User: What is the target, and where does the binder sit?

Expert: It is pyridoxine 5'-phosphate synthase from Hyphomicrobiales, an enzyme of vitamin B6 synthesis. The site spans strands, helices and loops. All structures and binding effects here are computed, not measured.

User: The target sequence is: MIDDEFPRAEFNIEGYPTEDFLVLVEKHQPEQVTLVPDDPAQATSDHGWNFAAEAAFLTPIVKRLKKGGFRVSLFSDPDPAGVTAARDTGADRIELYTGPYGSYYSDPARAAKELEKLGKTADAALAAGLQVNAGHDLVVSNLPALAKRIPALAEVSIGHGLTADALEYGMAGTVGRFLKACGW

The starting 70-residue minibinder is: DDDDEELRELVRRGMEAAEERLEDIFEDGEVEGFRPDIEVEDDDDDDFSVSLRFELILNGQLIRLTVKVR

Modelled complex:
Amino acid sequence: MIDDEFPRAEFNIEGYPTEDFLVLVEKHQPEQVTLVPDDPAQATSDHGWNFAAEAAFLTPIVKRLKKGGFRVSLFSDPDPAGVTAARDTGADRIELYTGPYGSYYSDPARAAKELEKLGKTADAALAAGLQVNAGHDLVVSNLPALAKRIPALAEVSIGHGLTADALEYGMAGTVGRFLKACGW
Amino acid sequence: DDDDEELRELVRRGMEAAEERLEDIFEDGEVEGFRPDIEVEDDDDDDFSVSLRFELILNGQLIRLTVKVR
Repeated sequence: MIDDEFPRAEFNIEGYPTEDFLVLVEKHQPEQVTLVPDDPAQATSDHGWNFAAEAAFLTPIVKRLKKGGFRVSLFSDPDPAGVTAARDTGADRIELYTGPYGSYYSDPARAAKELEKLGKTADAALAAGLQVNAGHDLVVSNLPALAKRIPALAEVSIGHGLTADALEYGMAGTVGRFLKACGW
Repeated sequence: DDDDEELRELVRRGMEAAEERLEDIFEDGEVEGFRPDIEVEDDDDDDFSVSLRFELILNGQLIRLTVKVR
């Protein structure tokens, strides 16, 4: 038992849904599972599912996990056109890939374009009955605009790639201590 | 700062929760490429939570584990 008071801890396991992965999820009983597409050329996911092409593959997997009691989240590019197919798999949430938005921290025009793609995708997802998370590549400087564009965002995550410059802006020392604690 | 103290306590709780679940998962197979990270999350009502994120390769498969505490 990892949660013995409030606030409560929530466990999420994220990966490509091989049989071994699904067995791992079913053994460890996370509160949420996040399904990501496989890319053997990369160590981490940098794109979402092609829902139109892959819903037939995903739907029985989502059904299995939902029967097991898991909340299911699907990794999504900022692309409103795929949202209906994602909903039709039976998933509970999408998680918006914010990498492109975050990568344009010094290019406001490009960041604004990516923000609008995220916003339109979130609007479509919420209208379809999905909950929306965002995360992984957000920083403190780009969160306010995202939260304003998507006020119904259920969760948003900030990743910190700390630099000497980030240490000057208030939270950097706290983040540094947390990285040490986490990296033991 | 009260916000700093609250954040440290959330991280401490998350680390304790993560350690137990990580130990269970590490017993399932060979682990390679372990990389921890910390993410701060903002809820809809302007509170925040802390997520501890771990990327690892377990038996040749990339997985990510997240423990969220609020």

Each step edits the binder and is compared with the best design so far. First, helix residue Ala17 grazes target Ala9, and Ile25 rests on target Phe11 and His28. How would p.Ala17Trp + p.Ile25His fare?

Expert: Likely far worse, with no reliable pose. Tryptophan may be too bulky here, or histidine too polar against Phe11.

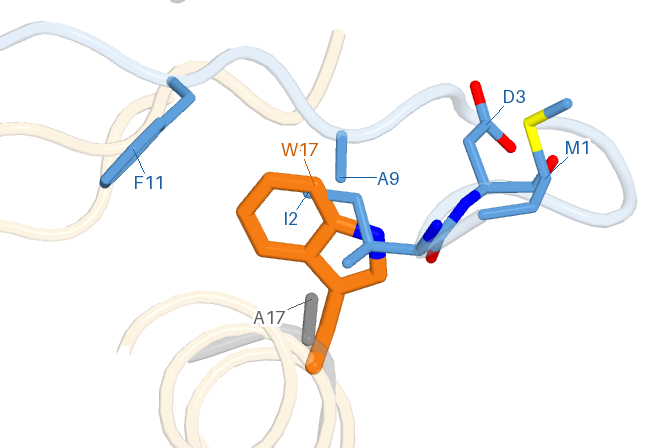
The p.Ala17Trp edit overlaid on the earlier pose near target Ala9 and Phe11, with old side chains gray, new ones orange and target residues blue. The close-ups each come from a single predicted structure, whose polar contacts are dashed; the text follows the consensus of the predictions, so the two can differ.

User: Helix residue Asp28 forms a salt bridge with target Lys27 and a hydrogen bond with His28. Is the binder improved by p.Asp28Glu?

Expert: It appears so, and this becomes the best design so far. Glutamate keeps both bonds and also reaches target Leu24, probably thanks to its extra methylene. The pose shifts, losing backbone bonds to target Val156 and Ile158 but gaining packing on His160 and Met171.

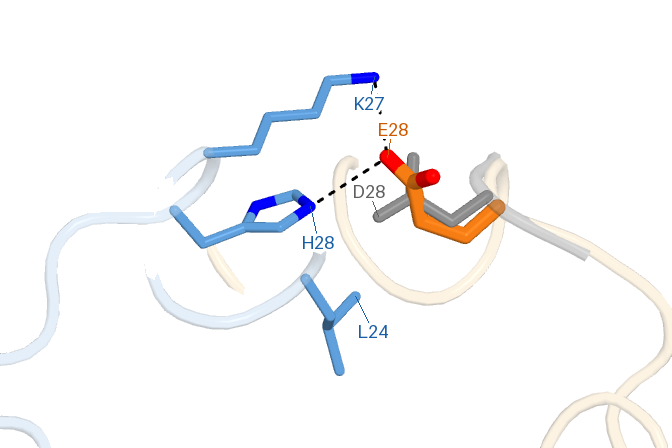
The p.Asp28Glu edit with target Leu24, Lys27 and His28.

User: Loop residue Val31 has no steady contact. On the strands, Glu39 and Glu41 touch target Ser157, and Gln61 hydrogen-bonds to target Tyr16 and Thr18. Would you expect p.Val31Trp + p.Glu39His + p.Glu41Lys + p.Gln61Leu to help?

Expert: No, they should greatly hinder engagement, and no dependable pose emerges. Leucine cannot make glutamine's side-chain hydrogen bonds, one of several possible causes.

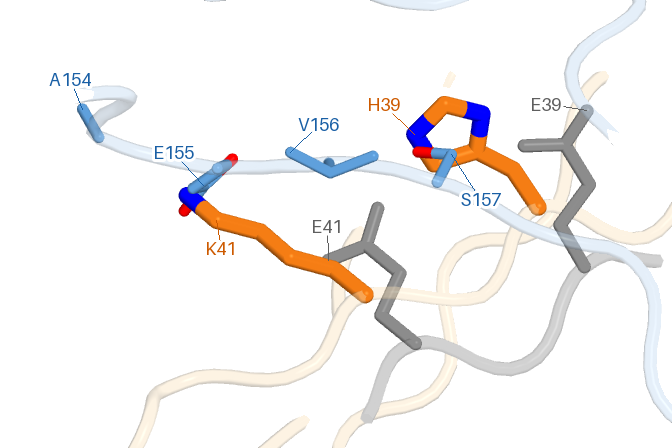
The p.Glu39His + p.Glu41Lys edits overlaid on the earlier pose near target Glu155 and Ser157.

User: Glu20 has no steady partner, Glu28 holds target Lys27 and His28, Glu41 meets Ser157, and strand residue Val69 contacts Ala9. What happens to affinity with p.Glu20Leu + p.Glu28Ala + p.Glu41Lys + p.Val69Phe?

Expert: Predicted affinity falls sharply, leaving the pose uncertain. Losing the salt bridge may matter, as may the charge reversal at 41, shared with the previous step.

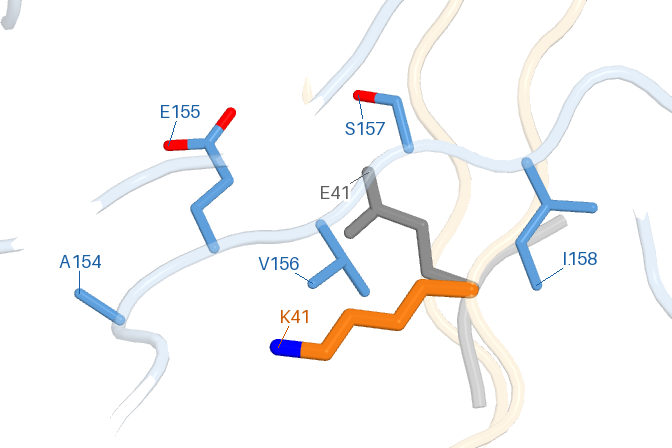
The p.Glu41Lys edit near target Glu155, Ser157 and Ile158.

User: Helix residue Arg13 and strand residue Pro36 lack steady contacts, while strand residue Leu62 touches target Thr44. What follows from p.Arg13Phe + p.Pro36Ile + p.Leu62Phe?

Expert: Improvement, as predicted, so all three carry forward. In a shifted pose, Phe13 lies against target Pro7 and Arg8, and Ile36 against Phe178. Phe62 meets target Gln42 and Ala43 and makes a backbone bond to Pro40. Burying more nonpolar surface plausibly helps, though no single edit can take the credit.

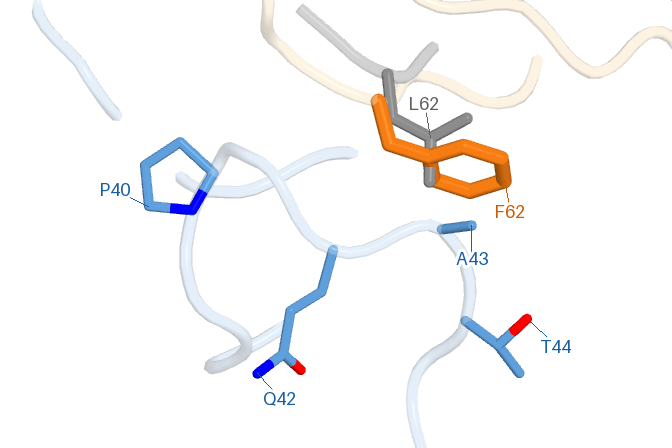
The p.Leu62Phe edit with target Pro40, Gln42, Ala43 and Thr44.

User: Helix residue Val11 touches target Trp184, Arg21 lies on Phe11 and pairs with Glu31, and strand residue Leu58 contacts Leu24. With p.Val11Ala + p.Arg21Thr + p.Leu58Ile, would the complex be more or less stable?

Expert: Much less stable, the model suggests. Ala11 loses target Trp184, Thr21 keeps Phe11 but loses the salt bridge, and Ile58 only brushes Leu24. Weakening three contacts together probably explains the drop.

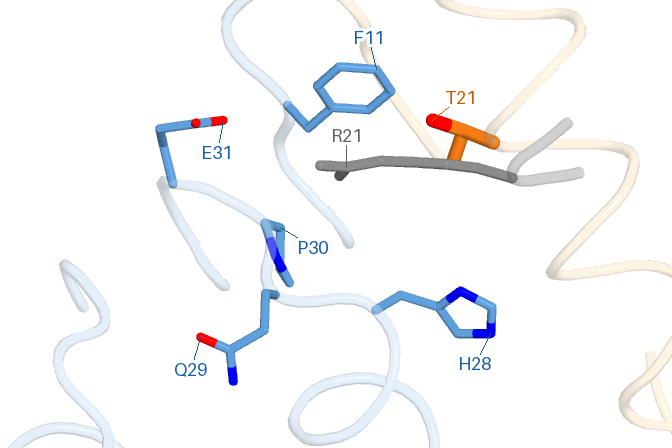
The p.Arg21Thr edit with target Phe11, His28 and Glu31.

User: Phe62 meets target Pro40, Gln42 and Ala43, while strand residue Leu65 covers Phe11 and Ile13. How would p.Phe62Leu + p.Leu65Ile fare?

Expert: Likely on par, so neither is kept. Leu62 retains only target Ala43, and Ile65 makes just glancing contacts. The aromatic ring at 62 therefore seems dispensable.

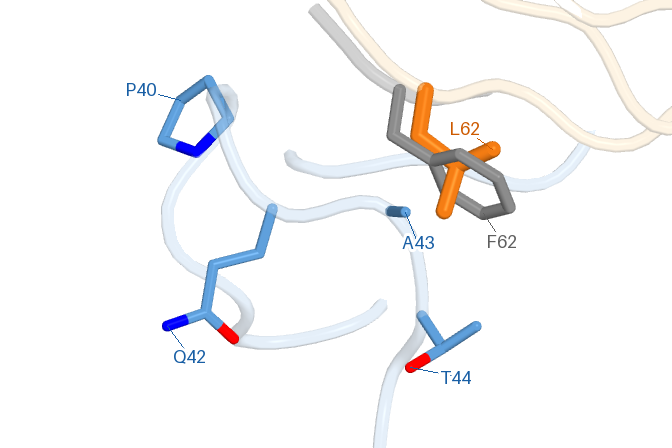
The p.Phe62Leu edit with target Pro40, Gln42, Ala43 and Thr44.

User: Ala17 grazes target Ala9, and Ile36 rests on target Phe178. Is the binder improved by p.Ala17Val + p.Ile36Ala?

Expert: It appears so, and both are kept. Val17 packs against target Ala9, while Ala36 skims Leu162, Ala164 and Thr174. Binder Glu19 and Asp37 gain contacts with target Met171 and Gly161. Valine may fill a small gap, and alanine may let the strand settle closer.

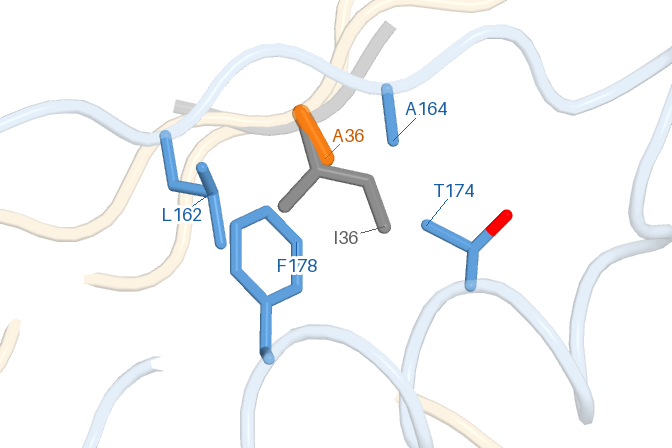
The p.Ile36Ala edit with target Leu162, Ala164, Thr174 and Phe178.

User: Given those light contacts at Ala36, and Asp37 against target Gly161, would you expect p.Ala36Ile + p.Asp37Glu to help?

Expert: No, they should hinder engagement. Ile36 contacts target Thr174, but Glu37 only grazes Gly161 and Leu162. This stretch may prefer short side chains, although the two effects cannot be separated.

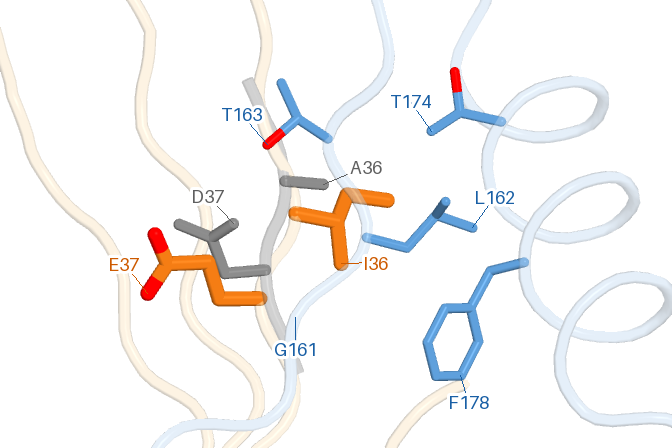
The p.Ala36Ile + p.Asp37Glu edits with target Gly161, Leu162 and Thr174.

User: Arg12 has no steady contact, Glu28 holds target Lys27 and His28, Thr66 pairs backbones with Asn12, and Val69 touches Ala9. What happens to affinity with p.Arg12Phe + p.Glu28Tyr + p.Thr66Gln + p.Val69Asp?

Expert: Expected affinity falls steeply, without a credible pose. Tyrosine forfeits the salt bridge and aspartate puts charge on a nonpolar contact; either could be responsible.

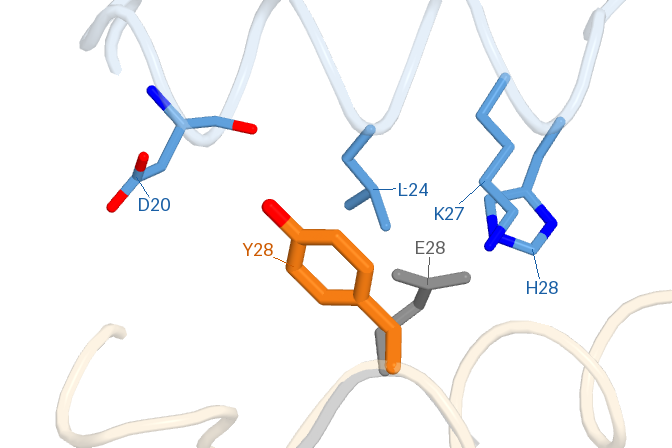
The p.Glu28Tyr edit overlaid on the earlier pose near target Leu24, Lys27 and His28.

User: Helix residue Leu7 touches target Trp184. On the strands, Val40 brushes target Ile158 and Ile63 rests on Phe21. What is the effect of p.Leu7Met + p.Val40Ile + p.Ile63Thr?

Expert: None is predicted, and the edits are dropped. Met7 loses target Trp184, Thr63 loses Phe21, and Ile40 skims Gly159 and His160. New packing of binder Leu22 and Ile25 on target Phe11 may compensate.

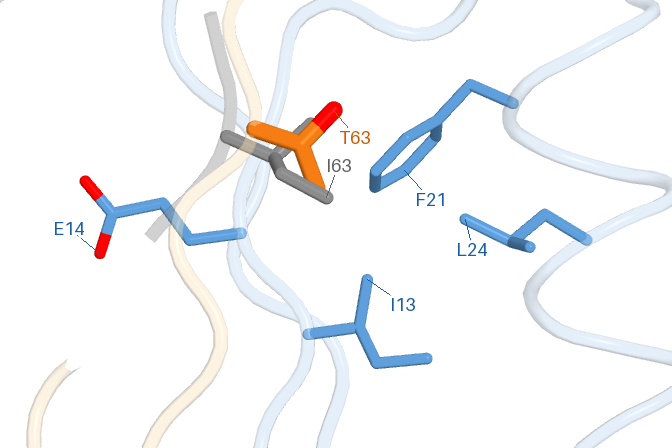
The p.Ile63Thr edit with target Ile13, Glu14, Phe21 and Leu24.

User: Helix residue Asp24 grazes target His28, loop residue Phe34 contacts Ala166, and strand residues Leu52 and Phe54 have no steady partners. With p.Asp24Pro + p.Phe34Leu + p.Leu52Phe + p.Phe54His, would the complex be more or less stable?

Expert: More stable in the prediction, making this the best design so far. Phe52 reaches target Val175 and His54 meets Met171, while Pro24 and Leu34 touch the target only lightly. Binder Leu22 and Ile25 gain packing on target Phe11. Broader coverage of nonpolar side chains may explain the gain, even though proline usually strains a helix.

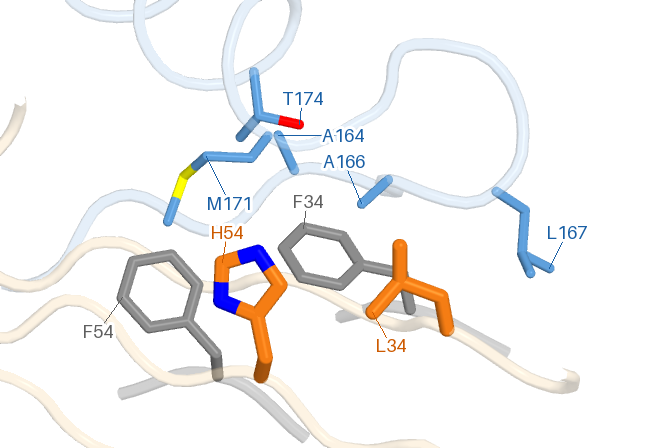
The p.Phe34Leu + p.Phe54His edits with target Ala166, Leu167 and Met171.

User: Asp4, early in the helix, brushes target Trp184. How would p.Asp4Glu fare?

Expert: Likely on par, so it is not kept. Glu4 and binder Leu7 now both pack on target Trp184, but this contact may be too exposed to add much.

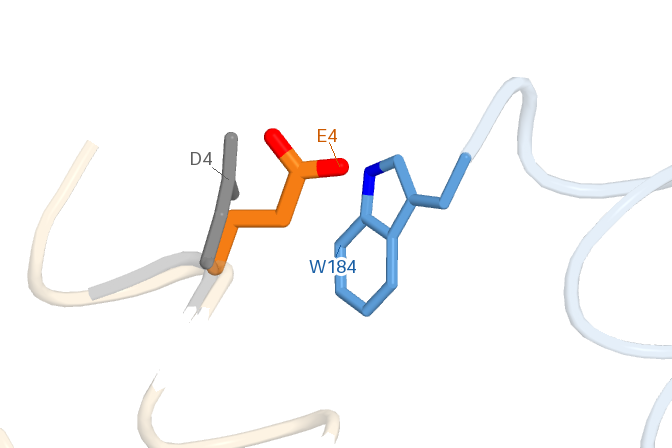
The p.Asp4Glu edit with target Trp184.

User: Glu9 grazes target Trp184, Asp42 grazes Ile158, and loop residue Gly60 skims Pro40 and Ala41. Strand residue Ile38 pairs backbones with target Leu162 and packs against Thr174, Val175 and Phe178. Is the binder improved by p.Glu9Asp + p.Ile38Ala + p.Asp42Asn + p.Gly60Pro?

Expert: It appears not; predicted binding worsens greatly, with no reliable pose. Alanine could leave a cavity where Ile38 sits, and proline could distort the loop.

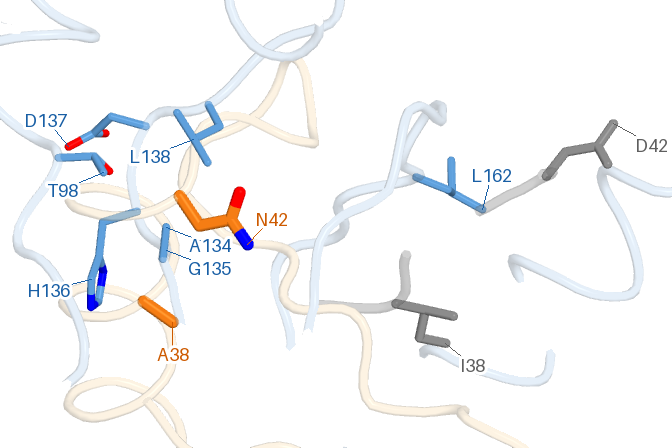
The p.Ile38Ala + p.Asp42Asn edits overlaid on the earlier pose near target His136 and Leu162.

User: Leu10 and Phe13 cover target Pro7, Phe13 and Val69 touch Ala9, and Gln61 bonds to Tyr16 and Thr18. Would you expect p.Leu10Arg + p.Phe13Met + p.Gln61Gly + p.Val69Ala to help?

Expert: No, they should strongly hinder engagement, and the pose becomes uncertain. The edits probably erode the nonpolar cover over target Pro7 and Ala9 while removing glutamine's hydrogen bonds.

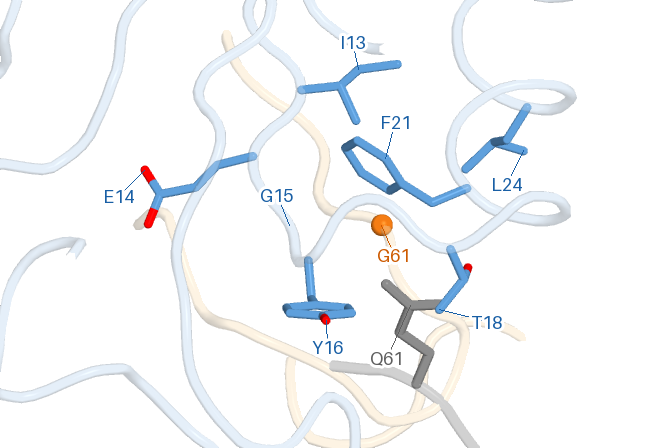
The p.Gln61Gly edit overlaid on the earlier pose near target Tyr16 and Thr18.

User: Helix residue Leu22 and strand residue Leu65 both contact target Phe11, and Leu65 also meets Ile13. What happens to affinity with p.Leu22Ile + p.Leu65Ala?

Expert: Predicted affinity holds steady, and neither is kept. Ile22 still packs on target Phe11, while Ala65 only brushes it and Asn12. As with isoleucine earlier, position 65 seems tolerant, perhaps because other side chains also cover Phe11.

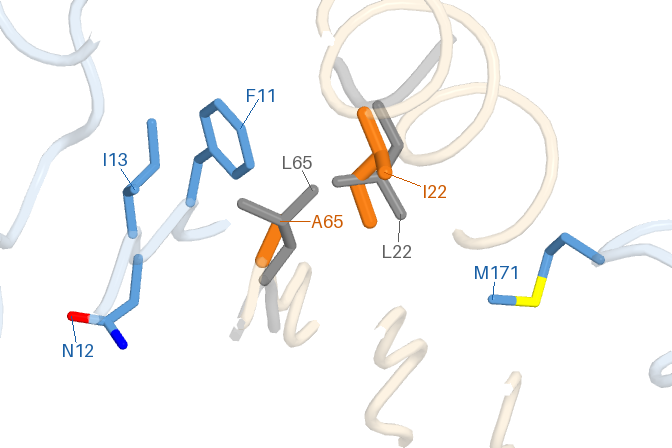
The p.Leu22Ile + p.Leu65Ala edits with target Phe11, Asn12 and Ile13.

User: Arg21 lies on target Phe11 and bonds to Gln29 and Glu31, Gln61 bonds to Tyr16 and Thr18, and strand residue Arg64 forms a salt bridge with Glu14. What follows from p.Arg21Val + p.Gln61Tyr + p.Arg64Phe?

Expert: Decline, predicted to be large, with no dependable pose. Neither valine nor phenylalanine can pair with a target glutamate, which may matter, as may the bulkier tyrosine.

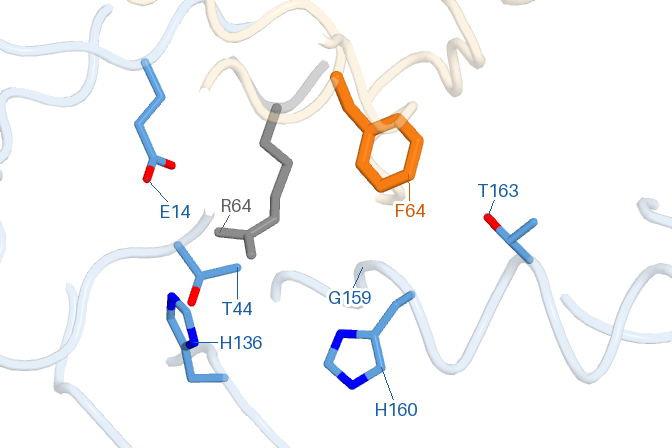
The p.Arg64Phe edit near target Glu14, Thr44 and His136.

User: Phe13 covers target Pro7 and Ala9, and Gly60 skims Pro40 and Ala41. With p.Phe13Pro + p.Gly60Ser, would the complex be more or less stable?

Expert: Far less stable by prediction, with no credible pose. Proline removes the aromatic ring and may kink the helix, while the loop may need glycine's flexibility.

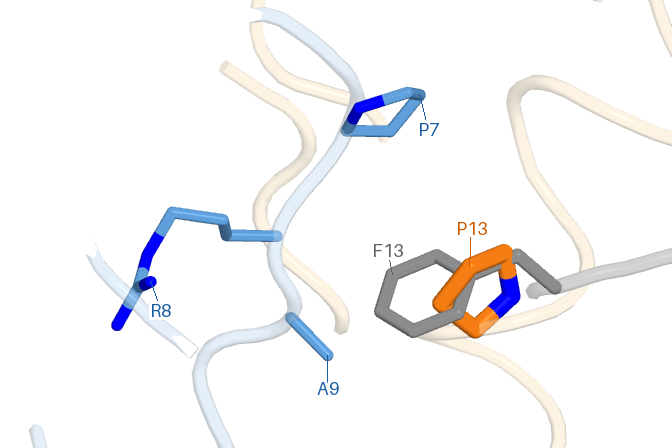
The p.Phe13Pro edit overlaid on the earlier pose near target Pro7, Arg8 and Ala9.

User: Which design is best overall?

Expert: The one from the twelfth step, predicted to bind far better than the start, with a confidently modelled interface: DDDDEELRELVRFGMEVAEERLEPIFEEGEVEGLRADIEVEDDDDDDFSVSFRHELILNGQFIRLTVKVR

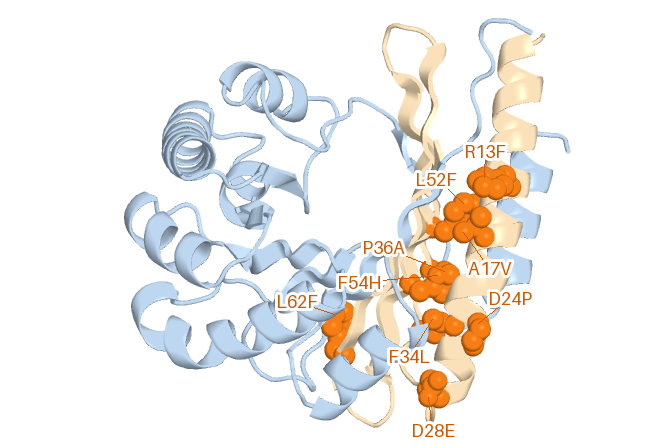
The final complex, with the target pale blue, the binder pale orange and side chains that differ from the start as orange spheres.

User: What does this target want from a binder?

Expert: The predictions favor backbone pairing on two fronts: binder residues 64, 66, 68 and 70 along target Glu14, Asn12, Glu10 and Arg8, and binder 38 and 40 along target Leu162 and His160.

They also favor nonpolar cover. Binder Leu10, Phe13, Val17 and Val69 sit over target Pro7 and Ala9, and Leu22, Ile25 and Val67 over Phe11. Binder Val11, Ile38, Phe52 and His54 line the target helix running from Met171 to Leu179.

Among polar partners, the clearest preference is glutamate over aspartate at binder 28, facing target Lys27 and His28. Arginines at 21 and 64 suit target Glu31 and Glu14, and glutamine at 61 suits Tyr16 and Thr18.

Positions 4, 62 and 65 look tolerant of the changes tried. The predictions argue against removing those polar partners, shrinking Ile38, enlarging 36 and 37 together, or placing tryptophan at 17, proline at 13, lysine at 41 or anything but glycine at 60. These warnings come from combined edits, so each alone remains an inference.